Engineer: The target is an EthD domain-containing protein from leotiomyceta: MATLLTLLYPIPAAGAATFDVDYYLNKHIPLARDAWSKYGLTKWSVVKLSPDTGYALQTIMFWDSPQSLGKAMQEAGAEVMGDLKNFSTEKPVVIQGVIAAGNMD

The starting binder is an antibody Fv, numbered sequentially along each chain: VH: EVQLVESGGGLVQPDGSLRLSCAVSGYSSISGVYMNWIRQTPGKGLEWVASVDARDITFYNPSVKGRITISRDGSKNTFYLQMNSLRAEDTAVYYCAKLTYLGVEPALDVWGQGTLVTVSS VL: DIQLTQSPSSLSASVGDRVTITCRASKSVKDKWGNDLNWYQQKPGRAPKLLIYAASKLQSGVPSRFSGSGSGTDFTLTISSLQPEDFATYYCQQNLELPYTFGQGTKVEIK

Computed backbone of the complex, before any changes:
């Protein structure tokens, strides 16, 4: 059962530091891809969101199964999740679910 | 499902050496694991001893620095704690405990059952 | 180093009692992302077991009678209705900075 992991990074409160997009795209994403590619991460996308959503950026990750995602987090999640503070002042919302329908392959 | 099993404890003389093992079962690889050693005594309670992160960067409590080395052997799914120049105050139950991110929050969520090290003359 | 001081050191209680344990940090354990304070339960001869992380979040499989609260330097673990399996020693732990440190423990005994 294909599984979707979504991270939503909130827009900082007025006067707070911003999200470091360059670090995210050039350092963090390669780190996550290298750490998790052998655990069934199949596809991913990074989306810049409209400001009226309350979120600056969304990352969507597709996994072979909930078990693949769980294994990636348990066995190789510490380096990836420990890096979030290097580019975001705001704690992301982390959501997962099983894909019920779609045409993404 | 995941289990941590410590071994290698026992009775050792002062200034002696001992290597503790933390065998990991239930994972296909330990290369991405952030492992910790925690020891426990009636007098000092729970004390963090050492850590190794996914990049093999190591961290030590100042109280043990220079005498203790943490390492991993990915081919054996095992972490080690090499203990040298042992002293009476090193007598403790030694646990390995894995750092896991629960969502974005770090915690020591999986512990072994511990192995006793006794340092006596 | 961040010292954690628990209160009380021990207590006696009956099944069904509400139990409250406090943990005070010598400096704030709050960073930009929240409070780096965890609670563990330990029974004799067993390893510690994670109950609460990030001050207030309940670990999977832990009964809802356990709850955590507090921020900065002052934290509380509450057991709303004590059960026979809850007689144990409880520890708070910070992982904001190395060395990671633990409270001295609170032993909850049957009255």
């Amino acid at each position: 059962m294909a599984t979707l992991l979504t991270l939503l990074y909130p827009i900082p409160a007025a006067g707070a530091a911003t999200f470091d997009v360059d670090y995210y795209l050039n350092k963090h994403i390669p780190l996550a891809r290298d750490a998790w590619s052998k655990y069934g991460l199949t596809k991913w996308s990074v989306v810049k969101l409209s400001p009226d959503t309350g979120y600056a950026l969304q990352t969507i990750m597709f996994w072979d199964s909930p078990q693949s995602l769980g294994k990636a987090m348990q066995e190789a999640g510490a380096e990836v999740m420990g890096d979030l503070k290097n580019f975001s002042t705001e704690k992301p919302v982390v959501i997962q679910g099983v894909i019920a329908a779609g045409n993404m392959d | 499902e995941v289990q941590l099993v410590e071994s290698g404890g026992g009775l050792v003389q002062p200034d002696g050496s001992l290597r503790l093992s933390c065998a990991v079962s239930g994972y296909s690889s330990i290369s991405g694991v952030y492992m910790n050693w925690i020891r426990q005594t009636p007098g000092k309670g729970l004390e963090w001893v050492a850590s190794v992160d996914a990049r093999d960067i190591t961290f030590y409590n100042p109280s043990v620095k220079g005498r203790i080395t943490i390492s991993r052997d990915g081919s054996k799914n095992t972490f080690y704690l090499q203990m040298n120049s042992l002293r009476a105050e090193d007598t403790a139950v030694y646990y390995c405990a894995k750092l896991t991110y629960l969502g974005v929050e770090p915690a020591l969520d999986v512990w072994g059952q511990g192995t006793l090290v006794t340092v006596s003359s | 180093d961040i010292q954690l001081t628990q209160s009380p050191s021990s207590l006696s209680a009956s099944v069904g009692d509400r139990v409250t344990i406090t943990c005070r940090a010598s400096k704030s354990v709050k960073d930009k992302w929240g409070n780096d304070l965890n609670w563990y339960q330990q029974k004799p001869g067993r390893a510690p077991k994670l109950l609460i992380y990030a001050a207030s979040k309940l670990q999977s499989g832990v009964p809802s009678r356990f709850s955590g609260s507090g921020s900065g330097t002052d934290f509380t673990l509450t057991i709303s209705s004590l059960q026979p399996e809850d007689f144990a020693t409880y520890y708070c732990q910070q992982n904001l900075e190395l060395p990671y440190t633990f409270g001295q423990g609170t032993k909850v005994e049957i009255k």

Where does it sit?

Analyst: On a mostly helical face and its neighbouring loops. VH CDR-H1 meets target Q74 and E75, CDR-H2 meets E79, and CDR-H3 reaches from Q74 to P92. VL W33, in CDR-L1, lies against target L84, K85, E90, K91 and P92. All structures here are modelled, so every effect on binding is a prediction. Each step is compared with the parent, the best design so far.

Engineer: The first step is VH G32E/Y101R. G32, in CDR-H1, grazes target E75, A76 and A78, while Y101, in CDR-H3, packs against A78, M81 and G82. Is that favourable or unfavourable for binding?

Analyst: Strongly unfavourable, by prediction, with no reliable pose left. Glutamate may be repelled by target E75 and E79, and arginine may suit the nonpolar patch poorly, but the effects can't be separated.

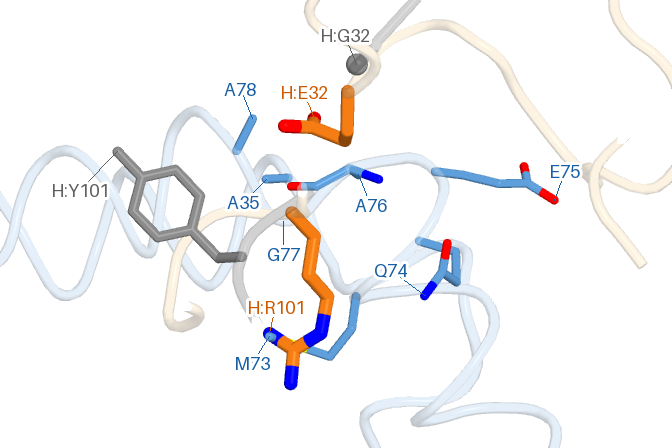
VH G32E/Y101R laid onto the parent's pose near target E75, A76 and A78, with old side chains gray, new ones orange and target residues blue. Here and below, any dashes link polar atoms that lie close in one sampled model; the text follows the consensus of the predictions, so the two can differ.

Engineer: How would you describe the impact of VH G32K alone, at that same lightly touching glycine?

Analyst: Positive, most likely. The lysine packs against target A76 and forms a salt bridge with E79, while VL K32 gains a hydrogen bond to the backbone of target K85. A long, positive side chain seems to suit this acidic stretch. This becomes the parent.

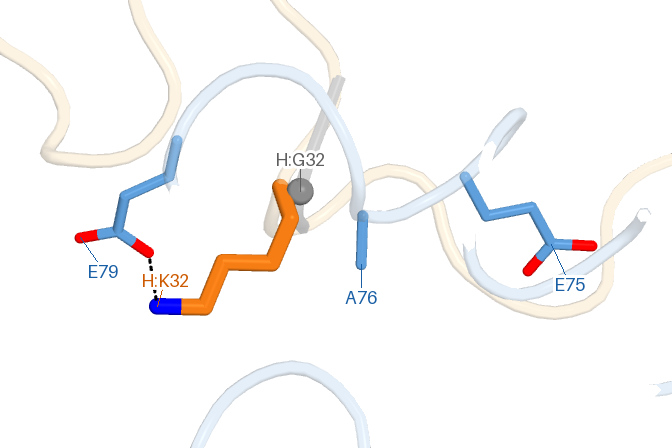
VH G32K with target E75, A76 and E79.

Engineer: Next is VH S31T/L99Y/Y101K/D109T. S31 has no steady contact, L99 brushes target A78, D109 brushes Q74, and Y101 covers the M81 patch. Does this cost us anything in binding?

Analyst: Yes, a large loss is predicted, and the complex has no dependable pose. Removing the Y101 ring is again a suspect, though any of the changes could contribute.

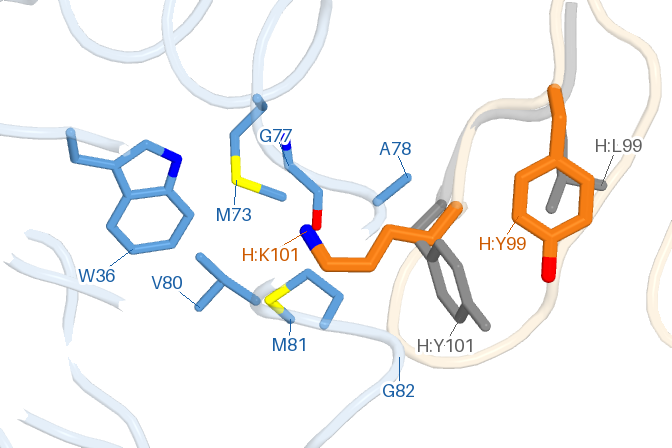
VH Y101K and L99Y laid onto the parent's pose near target A78, M81 and G82.

Engineer: What does VH Y34H/Y101H do to the strength of the complex? Y34 just reaches target A78, beside the surface Y101 covers.

Analyst: It is predicted to weaken it greatly, leaving the pose uncertain. Histidine keeps a ring but is smaller and more polar, so it may cover that surface poorly. Y101 has not changed alone, so its role remains an inference.

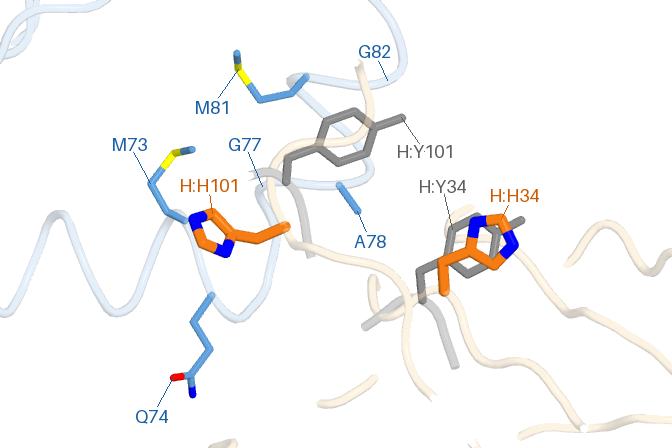
VH Y34H/Y101H with target A78, M81 and G82.

Engineer: VH Y27, in CDR-H1, hydrogen-bonds to target Q74 and packs against Q74 and E75. Would you expect Y27K to help the binder engage?

Analyst: No, it should hinder engagement badly, and no trustworthy pose emerges. The broad tyrosine ring probably supplies packing that lysine cannot. A nearby glutamate is evidently not enough to make a positive charge useful.

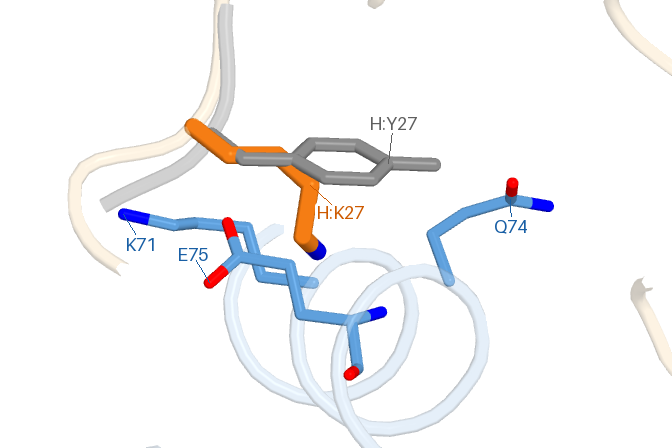
VH Y27K laid onto the parent's pose near target K71, Q74 and E75.

Engineer: Is VH S31K/VL L98K favourable or unfavourable? Neither the CDR-H1 serine nor the CDR-L3 leucine has a steady target contact.

Analyst: Neither; it looks neutral in the prediction. The lysines find no lasting partner either, which probably explains it. The parent stays.

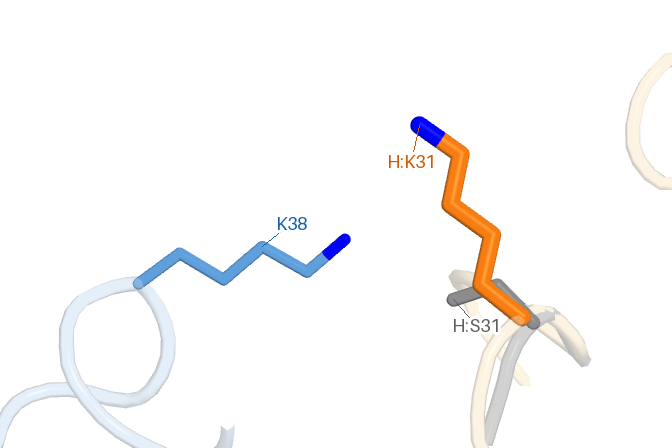
VH S31K with target K38.

Engineer: Take VH Y27L/S29R/L99A/G103N. Y27 rests on target Q74 and E75, and S29 makes a backbone hydrogen bond to E75. L99 skims A78, and G103 skims M73 and M81. How would you describe the impact?

Analyst: Very negative, most likely, with no convincing pose. Losing Y27 fits the previous result there, but the other changes could also disturb CDR-H1 or reshape CDR-H3.

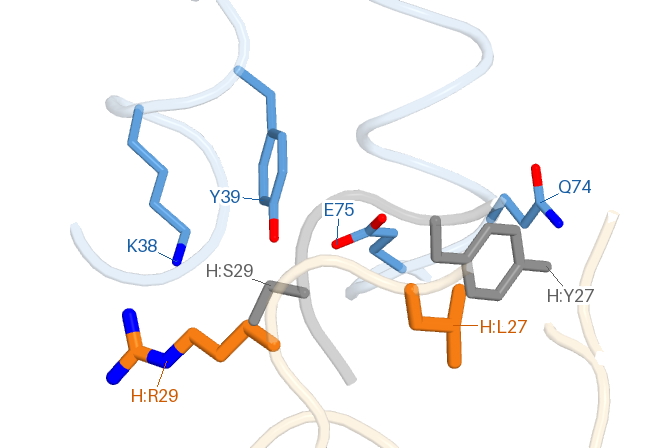
VH Y27L and S29R with target K38, Y39, Q74 and E75.

Engineer: VH T100, in CDR-H3, has only a glancing contact with target Q74. Does T100S cost us anything?

Analyst: No cost; predicted binding holds. Serine keeps the hydroxyl and the same faint contact, so the methyl group seems dispensable. With no gain, the parent stays.

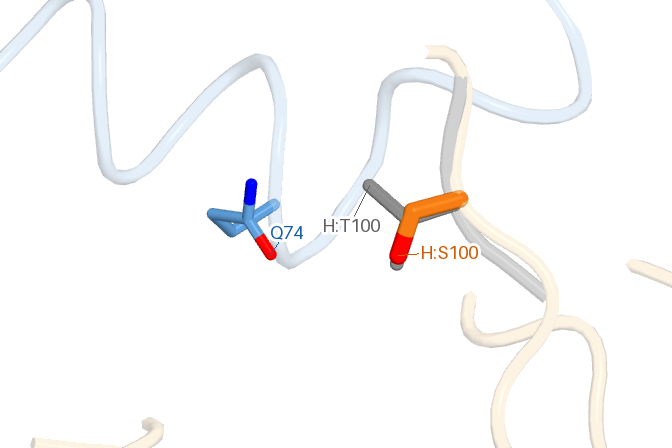
VH T100S with target Q74.

Engineer: Now VH E105D/L108I with VL D36Q/S56D. VH E105 forms a salt bridge with target K91, and VL D36 grazes target K85. The other two make no steady contact. What happens to the strength of the complex?

Analyst: It is predicted to strengthen, and all four changes carry forward. VH D105 now only brushes target K91, VL Q36 still grazes K85, and the others remain out of contact. VL K32 gains a hydrogen bond to the backbone of target S88, which may help. The contacts don't fully explain the gain, and no single change can take the credit.

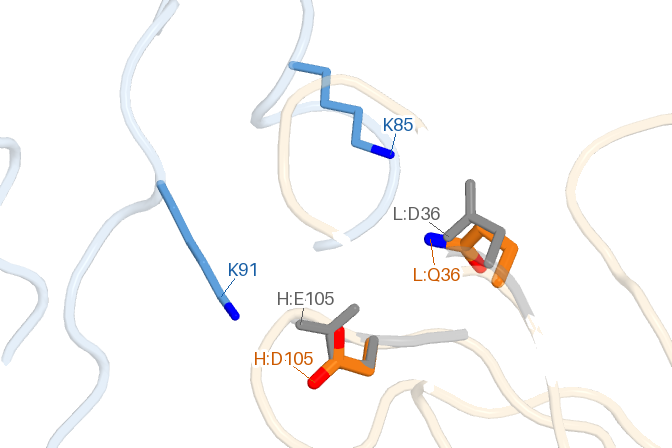
VH E105D and VL D36Q with target K85 and K91.

Engineer: VL K32, in CDR-L1, packs against target K85 and hydrogen-bonds to the backbone of K85 and S88. Would you expect K32Y to help?

Analyst: No, it should hinder engagement severely. Tyrosine packs against target T89 instead, those hydrogen bonds disappear, and VL W33 loses its packing on S88. VH D105 gains a salt bridge and VL W33 a backbone hydrogen bond, both with target K91, without making up the loss. Lysine's flexible reach and amino group probably suit the backbone carbonyls where this helix ends.

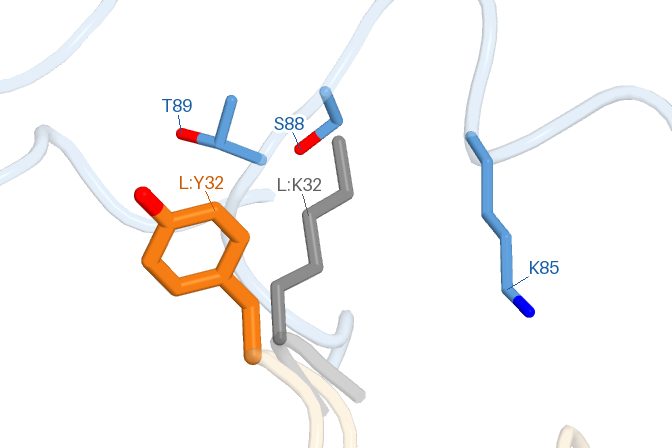
VL K32Y with target K85, S88 and T89.

Engineer: In the current parent, VH S31 lightly touches target K38. Is S31K alone favourable or unfavourable?

Analyst: Neither; the prediction is about level. The lysine makes no steady contact, and the faint one it replaces apparently matters little. It isn't kept.

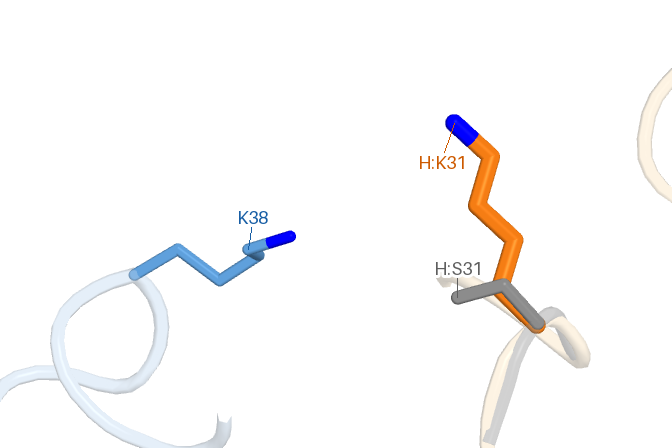
VH S31K beside target K38.

Engineer: What about VH T100S/VL K57N? T100 now brushes target M73, and K57, in CDR-L2, sits close to the like charge of target K91. How would you describe the impact?

Analyst: Positive, most likely, and this becomes the parent. Neither new residue has a steady contact, but VH D105 forms a salt bridge with target K91. VH K98 gains a hydrogen bond to the backbone of target Q74 as VH Y27 loses one. Since T100S looks neutral on an earlier parent, relief of repulsion by K57N is the likelier cause, although it is not tested alone.

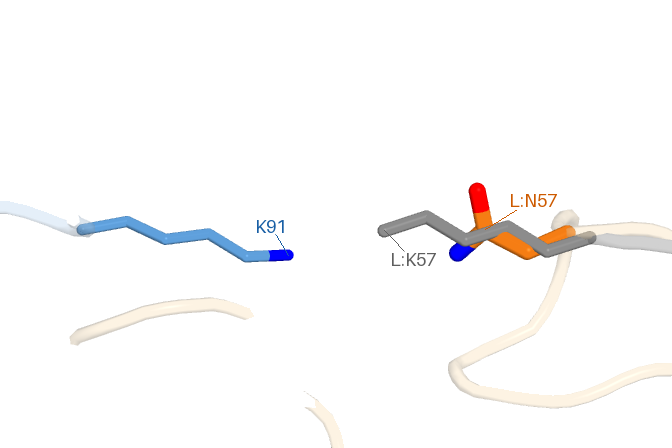
VL K57N with target K91.

Engineer: Does VH S31K/F59Y cost us anything? Neither S31 nor F59, in CDR-H2, is in steady contact with the target here.

Analyst: No cost; binding is expected to hold. Both replacements also stay clear of the target, so the added charge and hydroxyl seem to have nothing to act on. The parent is unchanged.

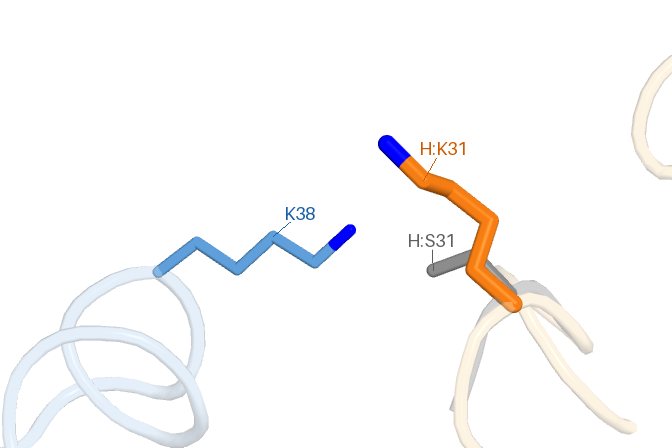
VH S31K near target K38.

Engineer: Consider VH K32Y/Y34W/G103F with VL D31Y. VH K32 now forms salt bridges with target D34 and E79 and packs against A76. VH Y34 grazes target A78, VH G103 grazes M73 and M81, and VL D31 pairs with target K85. What does this do to the complex?

Analyst: It weakens it greatly, in the prediction. VH Y32 packs against target A35, A76 and E79, W34 still only grazes A78, and F103 reaches V94. VL Y31 rests on target K85. The salt bridges at both charged positions are gone, along with the VH K98 bond to target Q74 and the contacts of VL K32 and W33 with target S88. Aromatic packing seems a poor exchange for charge pairing, though the blame can't be divided.

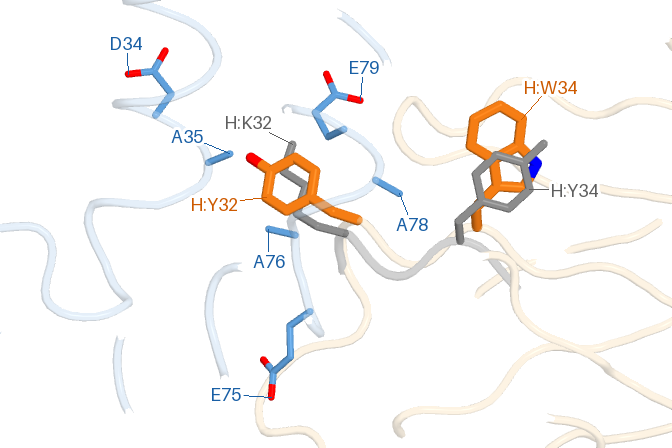
VH K32Y/Y34W with target D34, A35, A76, A78 and E79.

Engineer: Would you expect VL D31Y alone to help, replacing the CDR-L1 aspartate that forms a salt bridge with target K85?

Analyst: No, it should hinder engagement, though less than the combined step. Tyrosine packs against target K85 but cannot balance its charge. VL W33 gains packing on target T89 yet loses hydrogen bonds to the backbone of T89 and E90, and VH K98 loses its bond to Q74. The aspartate probably helps seat the loop as well as pairing with the lysine.

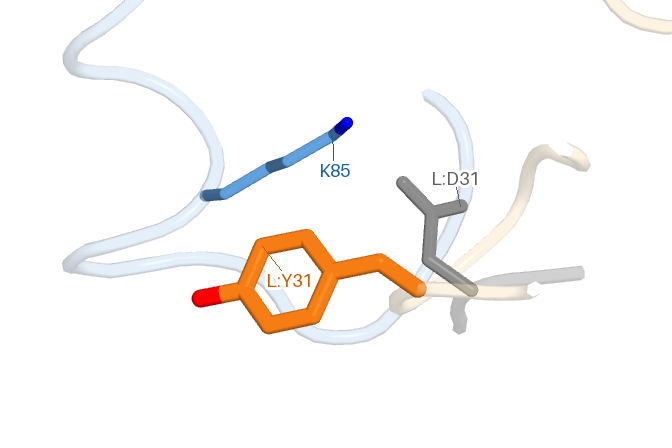
VL D31Y with target K85.

Engineer: Is VH S31K/VL Q59H favourable or unfavourable? Neither that serine nor the CDR-L2 glutamine holds a steady contact.

Analyst: Neither; it is predicted to be neutral, and the parent stays. The new residues make no steady contact either, so both positions appear peripheral.

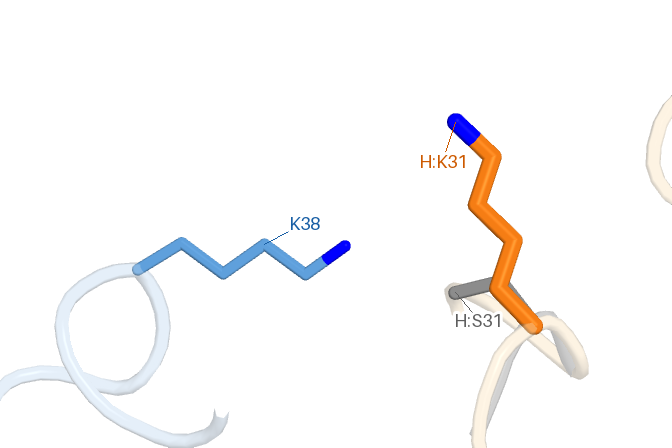
VH S31K and nearby target K38.

Engineer: Which design comes out best overall?

Analyst: The one carrying VH G32K/T100S/E105D/L108I and VL D36Q/S56D/K57N. It is predicted to bind far better than the start, with a confidently modelled interface.

Its sequence is: VH: EVQLVESGGGLVQPDGSLRLSCAVSGYSSISKVYMNWIRQTPGKGLEWVASVDARDITFYNPSVKGRITISRDGSKNTFYLQMNSLRAEDTAVYYCAKLSYLGVDPAIDVWGQGTLVTVSS VL: DIQLTQSPSSLSASVGDRVTITCRASKSVKDKWGNQLNWYQQKPGRAPKLLIYAADNLQSGVPSRFSGSGSGTDFTLTISSLQPEDFATYYCQQNLELPYTFGQGTKVEIK

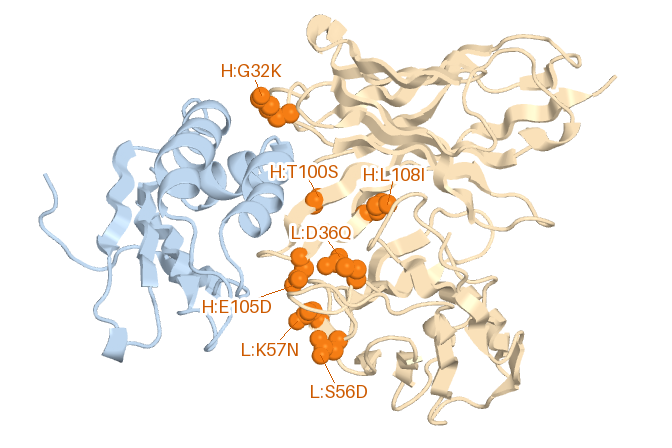
The whole final complex, with the target pale blue, the binder pale orange and side chains that differ from the start as orange spheres.

Engineer: So what does this target want from a binder?

Analyst: The predictions favour matching charges on each side of the site. Target D34 and E79 suit positive partners, with VH K32 reaching both and VH R55 pairing with E79. Target K85 and K91 suit acidic ones, VL D31 and VH D105, and a neutral residue at VL 57 appears preferable to lysine.

They also favour tyrosine at VH 27 against target Q74 and E75, and probably at VH 101 over A78, M81 and G82, though that position only changes alongside others. Lysine at VL 32 supplies hydrogen bonds to the backbone of target K85 and S88. VL W33 packs broadly from target L84 to P92, and VH S28, S29 and K98 hydrogen-bond to target E75 or Q74, but no step tests these residues.

The predictions argue against trading VL D31 or K32 for an aromatic ring, replacing the contact tyrosines with charged or smaller residues, or placing like charges face to face. Lysine at VH 31, where it finds no partner, is expected to add nothing.